Q: The target is a DUF222 domain-containing protein from Micrococcales.

Target sequence: MTMTTTARPASPRLQDPLDAVMRSCLRDDTVWAEVTTTPAGVSQAEHWLKTTASSIDQQLSFRQDDAEIWRLSPLEHRAELIGFLEWRKGALYLKSLCEKRLIDIKRLRTADEERAEKMKALLVRLAQAVVAHEDGLIGNGDLYGVLDLISLPGTDAPTLREYLRSRDGSKD

Starting minibinder: GEIRIVPPPDGDPNKLLVIFETKKGRRVIEVVAKPATKADVDPHFYLINKDTGKVFYLGVLRISARTWETLYEEVKREQ

The two are predicted to dock like this:
Amino acid sequence: MTMTTTARPASPRLQDPLDAVMRSCLRDDTVWAEVTTTPAGVSQAEHWLKTTASSIDQQLSFRQDDAEIWRLSPLEHRAELIGFLEWRKGALYLKSLCEKRLIDIKRLRTADEERAEKMKALLVRLAQAVVAHEDGLIGNGDLYGVLDLISLPGTDAPTLREYLRSRDGSKD
Amino acid sequence: GEIRIVPPPDGDPNKLLVIFETKKGRRVIEVVAKPATKADVDPHFYLINKDTGKVFYLGVLRISARTWETLYEEVKREQ
């Protein structure tokens, strides 16, 4: 089975380490999580998945014409027909795994954008609160109030105040 | 007033600038983040008032590298 972007590459496709990792990540969620750690990794995976699915479609189109001829004389072409049907089953399964992971990417990007927007709002609120505090416009209680109102969803951290307390509490 | 988040002039991937107006004029806060990774157990997050040089030290704040990178790329694209 081939993972190339074209149906007729000019040279044998070299076994690419990326290709091996991507094949593993189709069924292994741990490898998938590693591949999709960064937005750049997500984009690289998306390109591979789309290219692979498109290559399968192109190969299906090429081989379908041959299979129609073989079906006219099935006893004479039994081995070719069996080989084609076995290949097609594997190719369609691989394509379905690629399509599933493309849906996973859409969900990842939506979640990433939501978390980034919340972080943006947090940074704005913190910057304004710090400056207001330095300018004497709010006191310590008001600054800590801003920290208590700020949620950091999509991080492994609690609120910023809980974060600071947990660090100080381990020493205190 | 208009609030802007922009990448720093030197392109440091761990910094963003928050620029906004107050009654005392324009203020620039530099946000410095060292997002948590598997290999880095002591990420740091602090704000520097670029007008005064004062540092607001937040201590360790675990910020997902993916979330920070997503925000950074969004900010960069809007430039």

A: Every structure and binding outcome here is a computed prediction, not a measurement.

Q: If we swap in K24→A and F45→V, does the binder hold the target any differently?

A: Not really; predicted binding is about the same, so the starting design remains the baseline. Alanine mostly gives up K24's contact with target D135, and valine loses F45's contact with target L123. Neither seems essential in this pose.

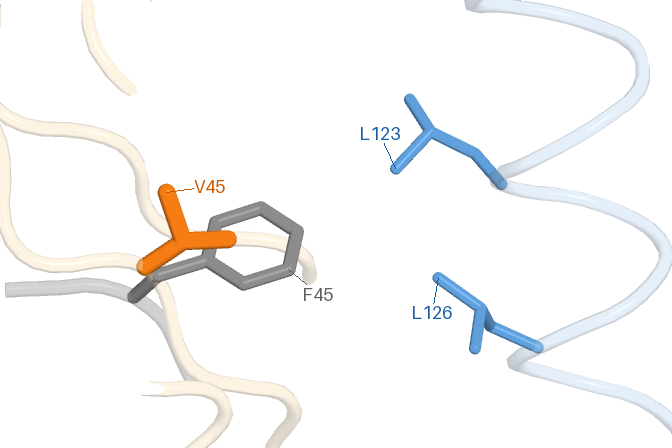
F45→V beside target L123 and L126, with the old side chain gray, the new one orange and target residues blue. Only one of the repeated predictions is pictured each time, with dashes for its possible hydrogen bonds; the text follows the consensus of the predictions, so the two can differ.

Q: Do K24→E, V60→A, L61→T and L71→R weaken binding?

A: Yes, predicted binding falls sharply. In the baseline, L61 rests on target L152 and Y163, and L71 on target M119 and K120. Polar replacements may spoil that packing, but the mutant cannot be placed reliably, so the cause is uncertain.

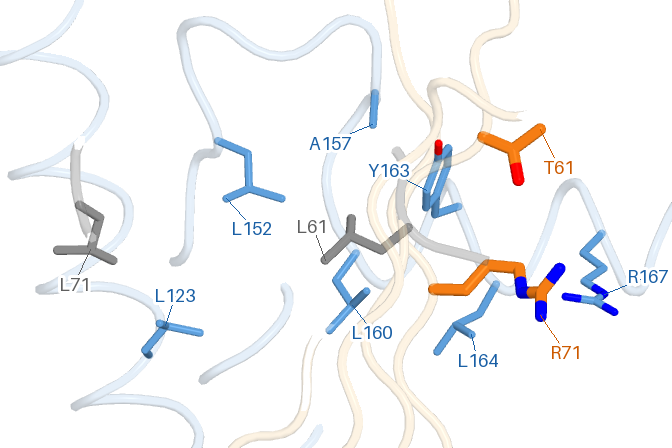
L61→T and L71→R, laid onto the baseline pose, near target L123, L152 and Y163.

Q: Is the mutant with L58→F, I63→L, R66→E and E74→P worth pursuing?

A: No, it is predicted to bind far worse, and its placement is unreliable. Glutamate would turn R66's salt bridge with target D112 into repulsion, and proline could disrupt the binder's helix. Neither effect is isolated.

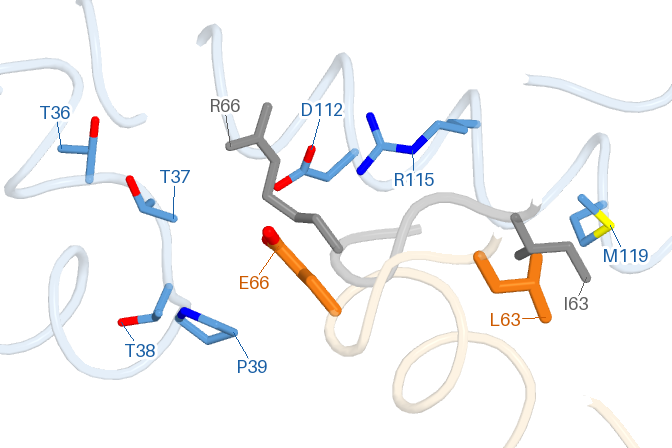
R66→E and I63→L near target T36, D112, R115 and M119.

Q: With I29→L and F56→W, does the binder hold on any differently?

A: Not really, by prediction. L29 adds target V130 to its contacts, and W56 hydrogen-bonds to target E134, while binder F45 loses target L123. The added contacts bring no net benefit.

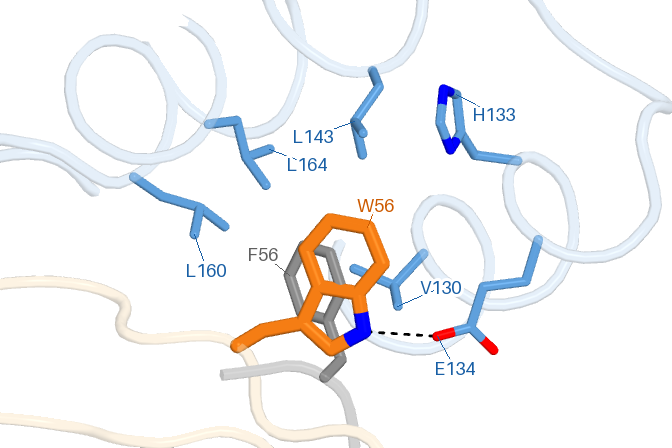
F56→W near target V130, E134 and L143.

Q: Do R27→T and V60→P weaken binding?

A: No, modelled binding looks unaffected. Threonine keeps R27's contact with target V131 but loses the salt bridge to target D135, and proline drops V60's contact with target R167. Both lost interactions appear dispensable.

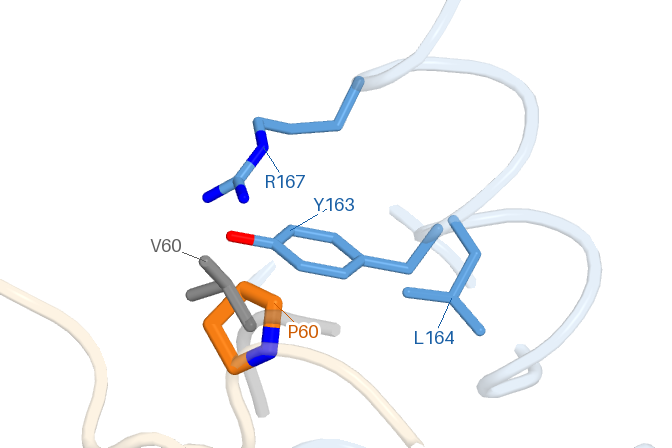
V60→P near target Y163, L164 and R167.

Q: Is F56→W with L61→Y worth pursuing?

A: Not for binding; the prediction is essentially unchanged. Tryptophan's ring NH again bonds to target E134. Y61 stays against target L152 and trades target Y163 for M119 and P153. These larger side chains seem to fit without helping.

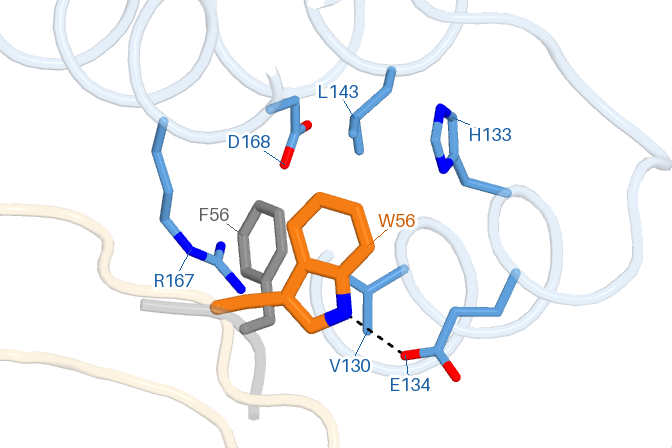
F56→W near target V130, H133, E134 and L143.

Q: Do I5→M, L47→V, E69→S and T70→N change the binder's hold?

A: Not appreciably in the prediction, though the pose shifts. N70 hydrogen-bonds to target D112, and M5 trades target V124 for L123. The shorter V47 only grazes target L126, and S69 loses target T38 and P39. Gains and losses may cancel.

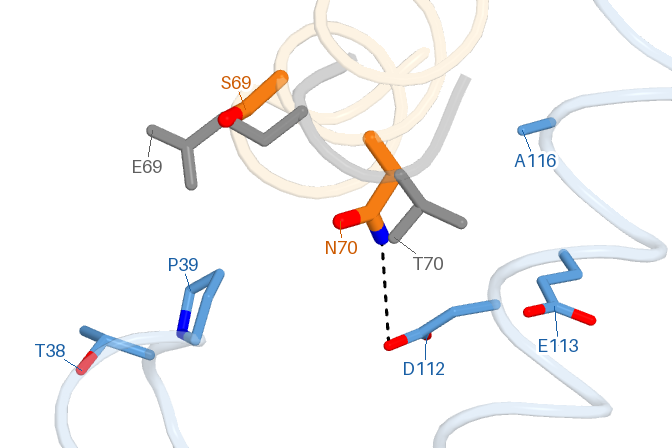
T70→N and E69→S near target T38, P39 and D112.

Q: Do I29→R, F45→R, L58→M and E78→R weaken binding?

A: Yes, the predicted loss is large, and no dependable pose emerges. Baseline I29 lies against target A127 and V131, and F45 against target L123. Burying arginine's charge on that nonpolar surface is a plausible cost.

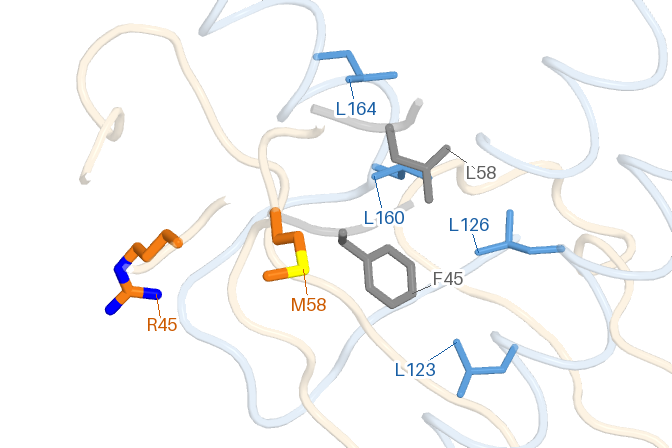
L58→M and F45→R, laid onto the baseline pose, near target L123, L126 and L160.

Q: Is I5→V with E78→I worth pursuing?

A: Not for binding, which is predicted to stay level. V5 keeps target K120 but loses target V124, which binder V18 picks up. E78 only brushed target K120, so isoleucine probably has little to lose.

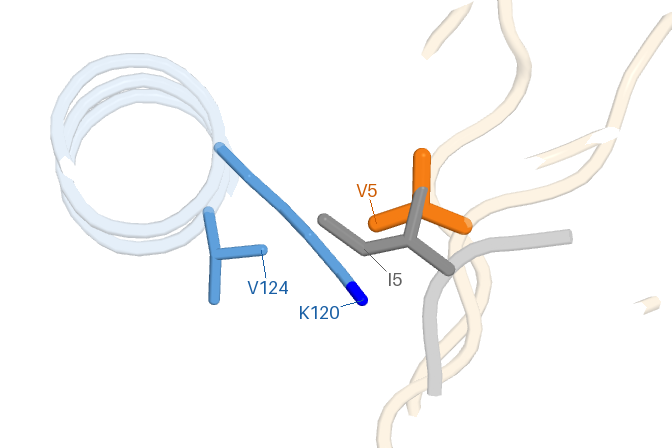
I5→V beside target K120 and V124.

Q: If we swap in F20→L, K54→A, L58→A and E74→P, does the hold change?

A: Yes, it is predicted to loosen. The pose shifts, L20 misses target V131, which the phenylalanine reached, and A54 scarcely meets target E134. Lost packing and a proline in the helix could both contribute. The starting design is still the baseline.

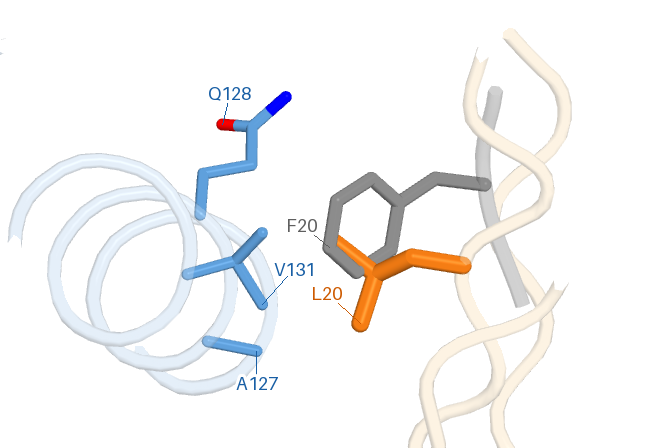
F20→L beside target A127, Q128 and V131.

Q: Do R27→Y and I29→V weaken binding?

A: No, they strengthen predicted binding, and this mutant becomes the baseline. Where R27 met target V131 and D135, tyrosine lies against target E134 and hydrogen-bonds to it. V29 lets go of target A127 and V131. The binder also shifts, bringing its I3 onto target A127 and Q128 and its I5 onto target L123. The gain may reflect this reseating, and neither mutation earns the credit alone.

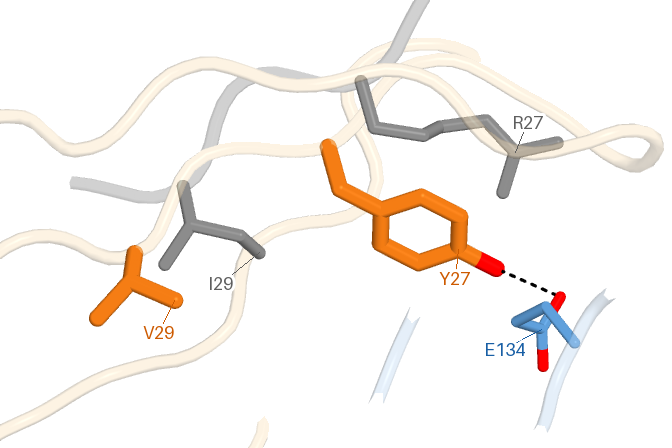
R27→Y and I29→V with target E134, the old binder laid onto the new pose.

Q: On that baseline, are Y27→H, K38→L, F56→I and V60→M worth pursuing?

A: Not for binding; it is computed to be about the same, so they are left out. H27 largely loses target E134. However, I56 keeps target L160 and Y163, which this position now faces, and M60 preserves a backbone hydrogen bond with target S151. Those surviving contacts may suffice.

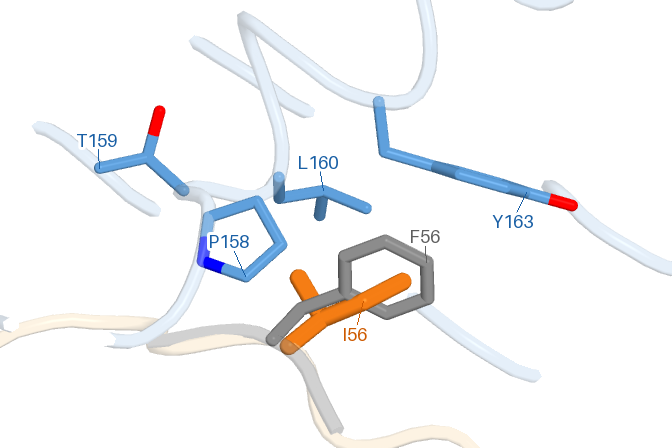
F56→I near target T159, L160 and Y163.

Q: With I5→K, L61→F, R66→M and E69→Q, does the binder hold on differently?

A: Yes, its predicted hold weakens. Methionine loses R66's salt bridge to target D112 and hydrogen bond to the backbone of target T36. K5 loses target L123, F61 loses target I150, and V60's backbone bond to target S151 disappears. Any of these could matter.

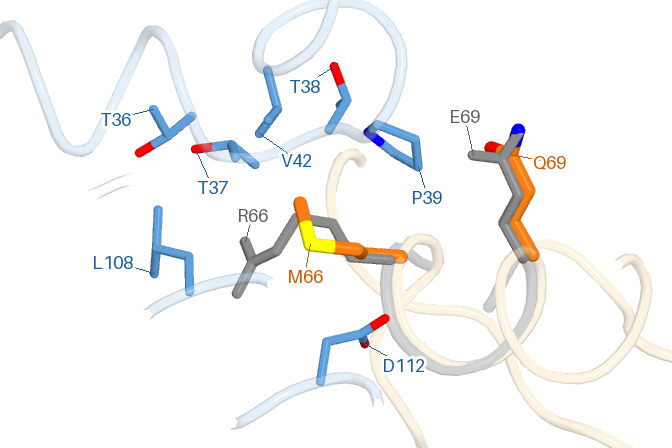
R66→M and E69→Q near target T36, P39, V42 and D112.

Q: Do L47→F, L58→N, S64→N and R66→Y weaken binding?

A: Yes, they are predicted to. Y66 packs broadly around target T38, P39 and L108 but cannot replace the salt bridge. Polar N58 gives up leucine's contacts with target L147 and L160, and binder Y57 loses its backbone bond to target P158. The damage may be shared among these sites.

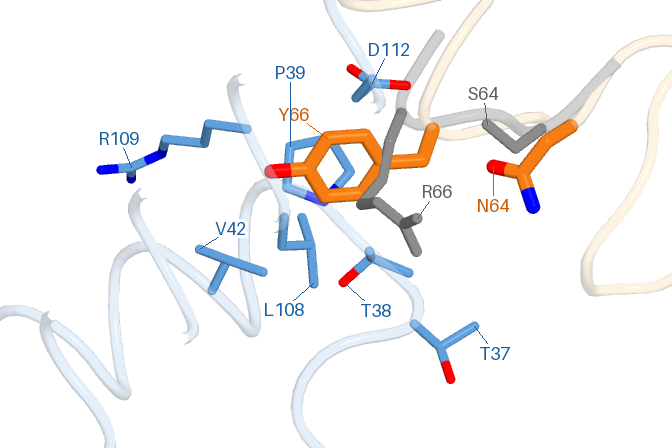
R66→Y and S64→N near target T38, P39, L108 and D112.

Q: Is the mutant with T22→R, F56→Y, Y57→P and T70→V worth pursuing?

A: Not for binding; the prediction is much the same, and the baseline stays. P57, lacking a backbone NH, loses the bond to target P158 but keeps the one to target L160. Binder Y27 loses its hydrogen bond to target E134, while binder V60 gains backbone bonds with target I150 and L152, perhaps compensating.

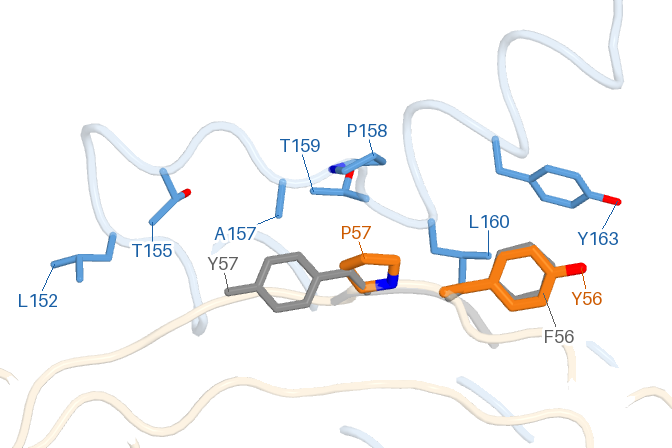
Y57→P and F56→Y near target P158, L160 and Y163.

Q: If we swap in K38→E, Y57→K, I63→T and E74→M, does the hold change?

A: Yes, the binder is predicted to hold on better, and all four mutations join the baseline. K57 gives up tyrosine's packing on target P153, T155 and A157, and its backbone pairs with target T159 and L160. T63 gains target M119 as binder L61 loses it, and E38 mostly withdraws from target T37 and T38. M74 sacrifices a salt bridge with target K120 but rests against target E117, plausibly relieving repulsion between the glutamates. The individual contributions cannot be separated.

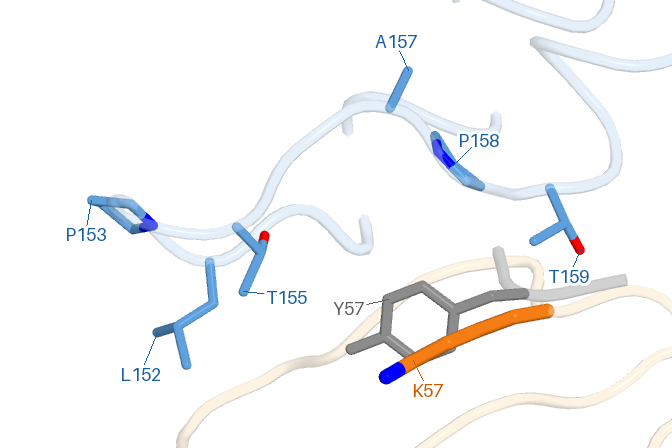
Y57→K near target P153, P158 and T159.

Q: Do V18→Y and F56→H weaken binding?

A: Yes, modelled binding drops, so neither is kept. H56 retains target Y163 but loses target L160, perhaps because histidine is smaller and more polar than phenylalanine. Y18 still meets target L123, but binder I5 no longer does, which may reflect crowding.

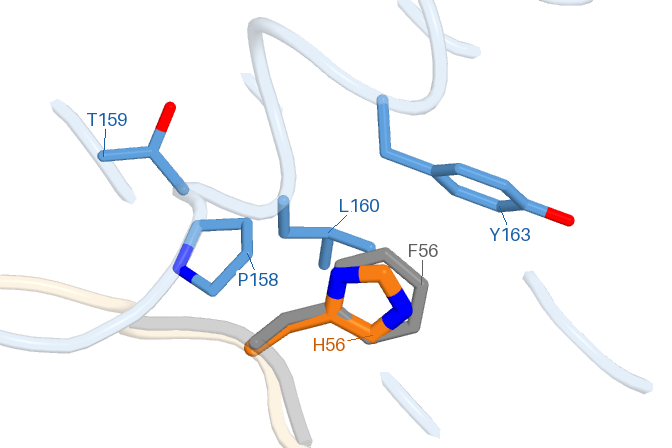
F56→H near target L160 and Y163.

Q: Which design is best overall?

A: The one carrying R27→Y, I29→V, K38→E, Y57→K, I63→T and E74→M. It is predicted to bind far better than the start, with a confidently modelled interface.

Its sequence: GEIRIVPPPDGDPNKLLVIFETKKGRYVVEVVAKPATEADVDPHFYLINKDTGKVFKLGVLRTSARTWETLYEMVKREQ

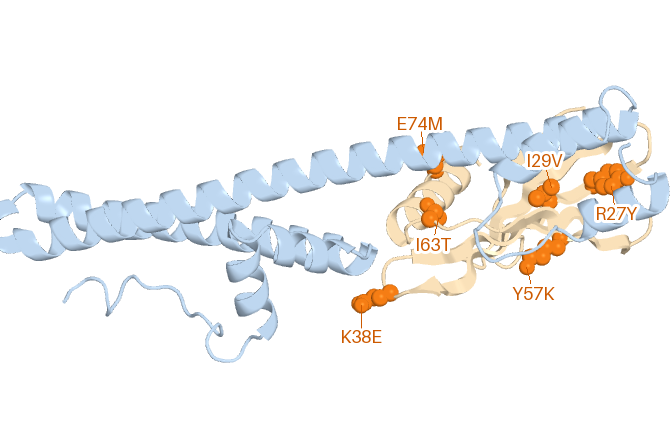
The whole complex, with the target pale blue, the binder pale orange and side chains that differ from the start as orange spheres.

Q: What does this target want from a binder?

A: The predictions favor a nonpolar face against the target helix bearing L123, L126, A127, V130 and V131, supplied by binder I3, I5, V18, F20, F45 and L47. Beside it, they favor hydrophobic side chains at binder 56 and 58, covering target L147, L160 and Y163. Binder 57 and 60 form backbone hydrogen bonds with the target and accept varied side chains.

On the binder's helix, the best design keeps R66 for target D112 and T36, and L71 for target M119, with uncharged M74 beside target E117. Elsewhere, binder Y27 bonds to target E134, though that bond can be lost without a clear predicted penalty.

The predictions argue against replacing binder R66, putting proline at 74, or placing charged or polar side chains at packing positions such as 45, 56, 58 and 71. Each warning comes from combined mutations, so each remains an inference.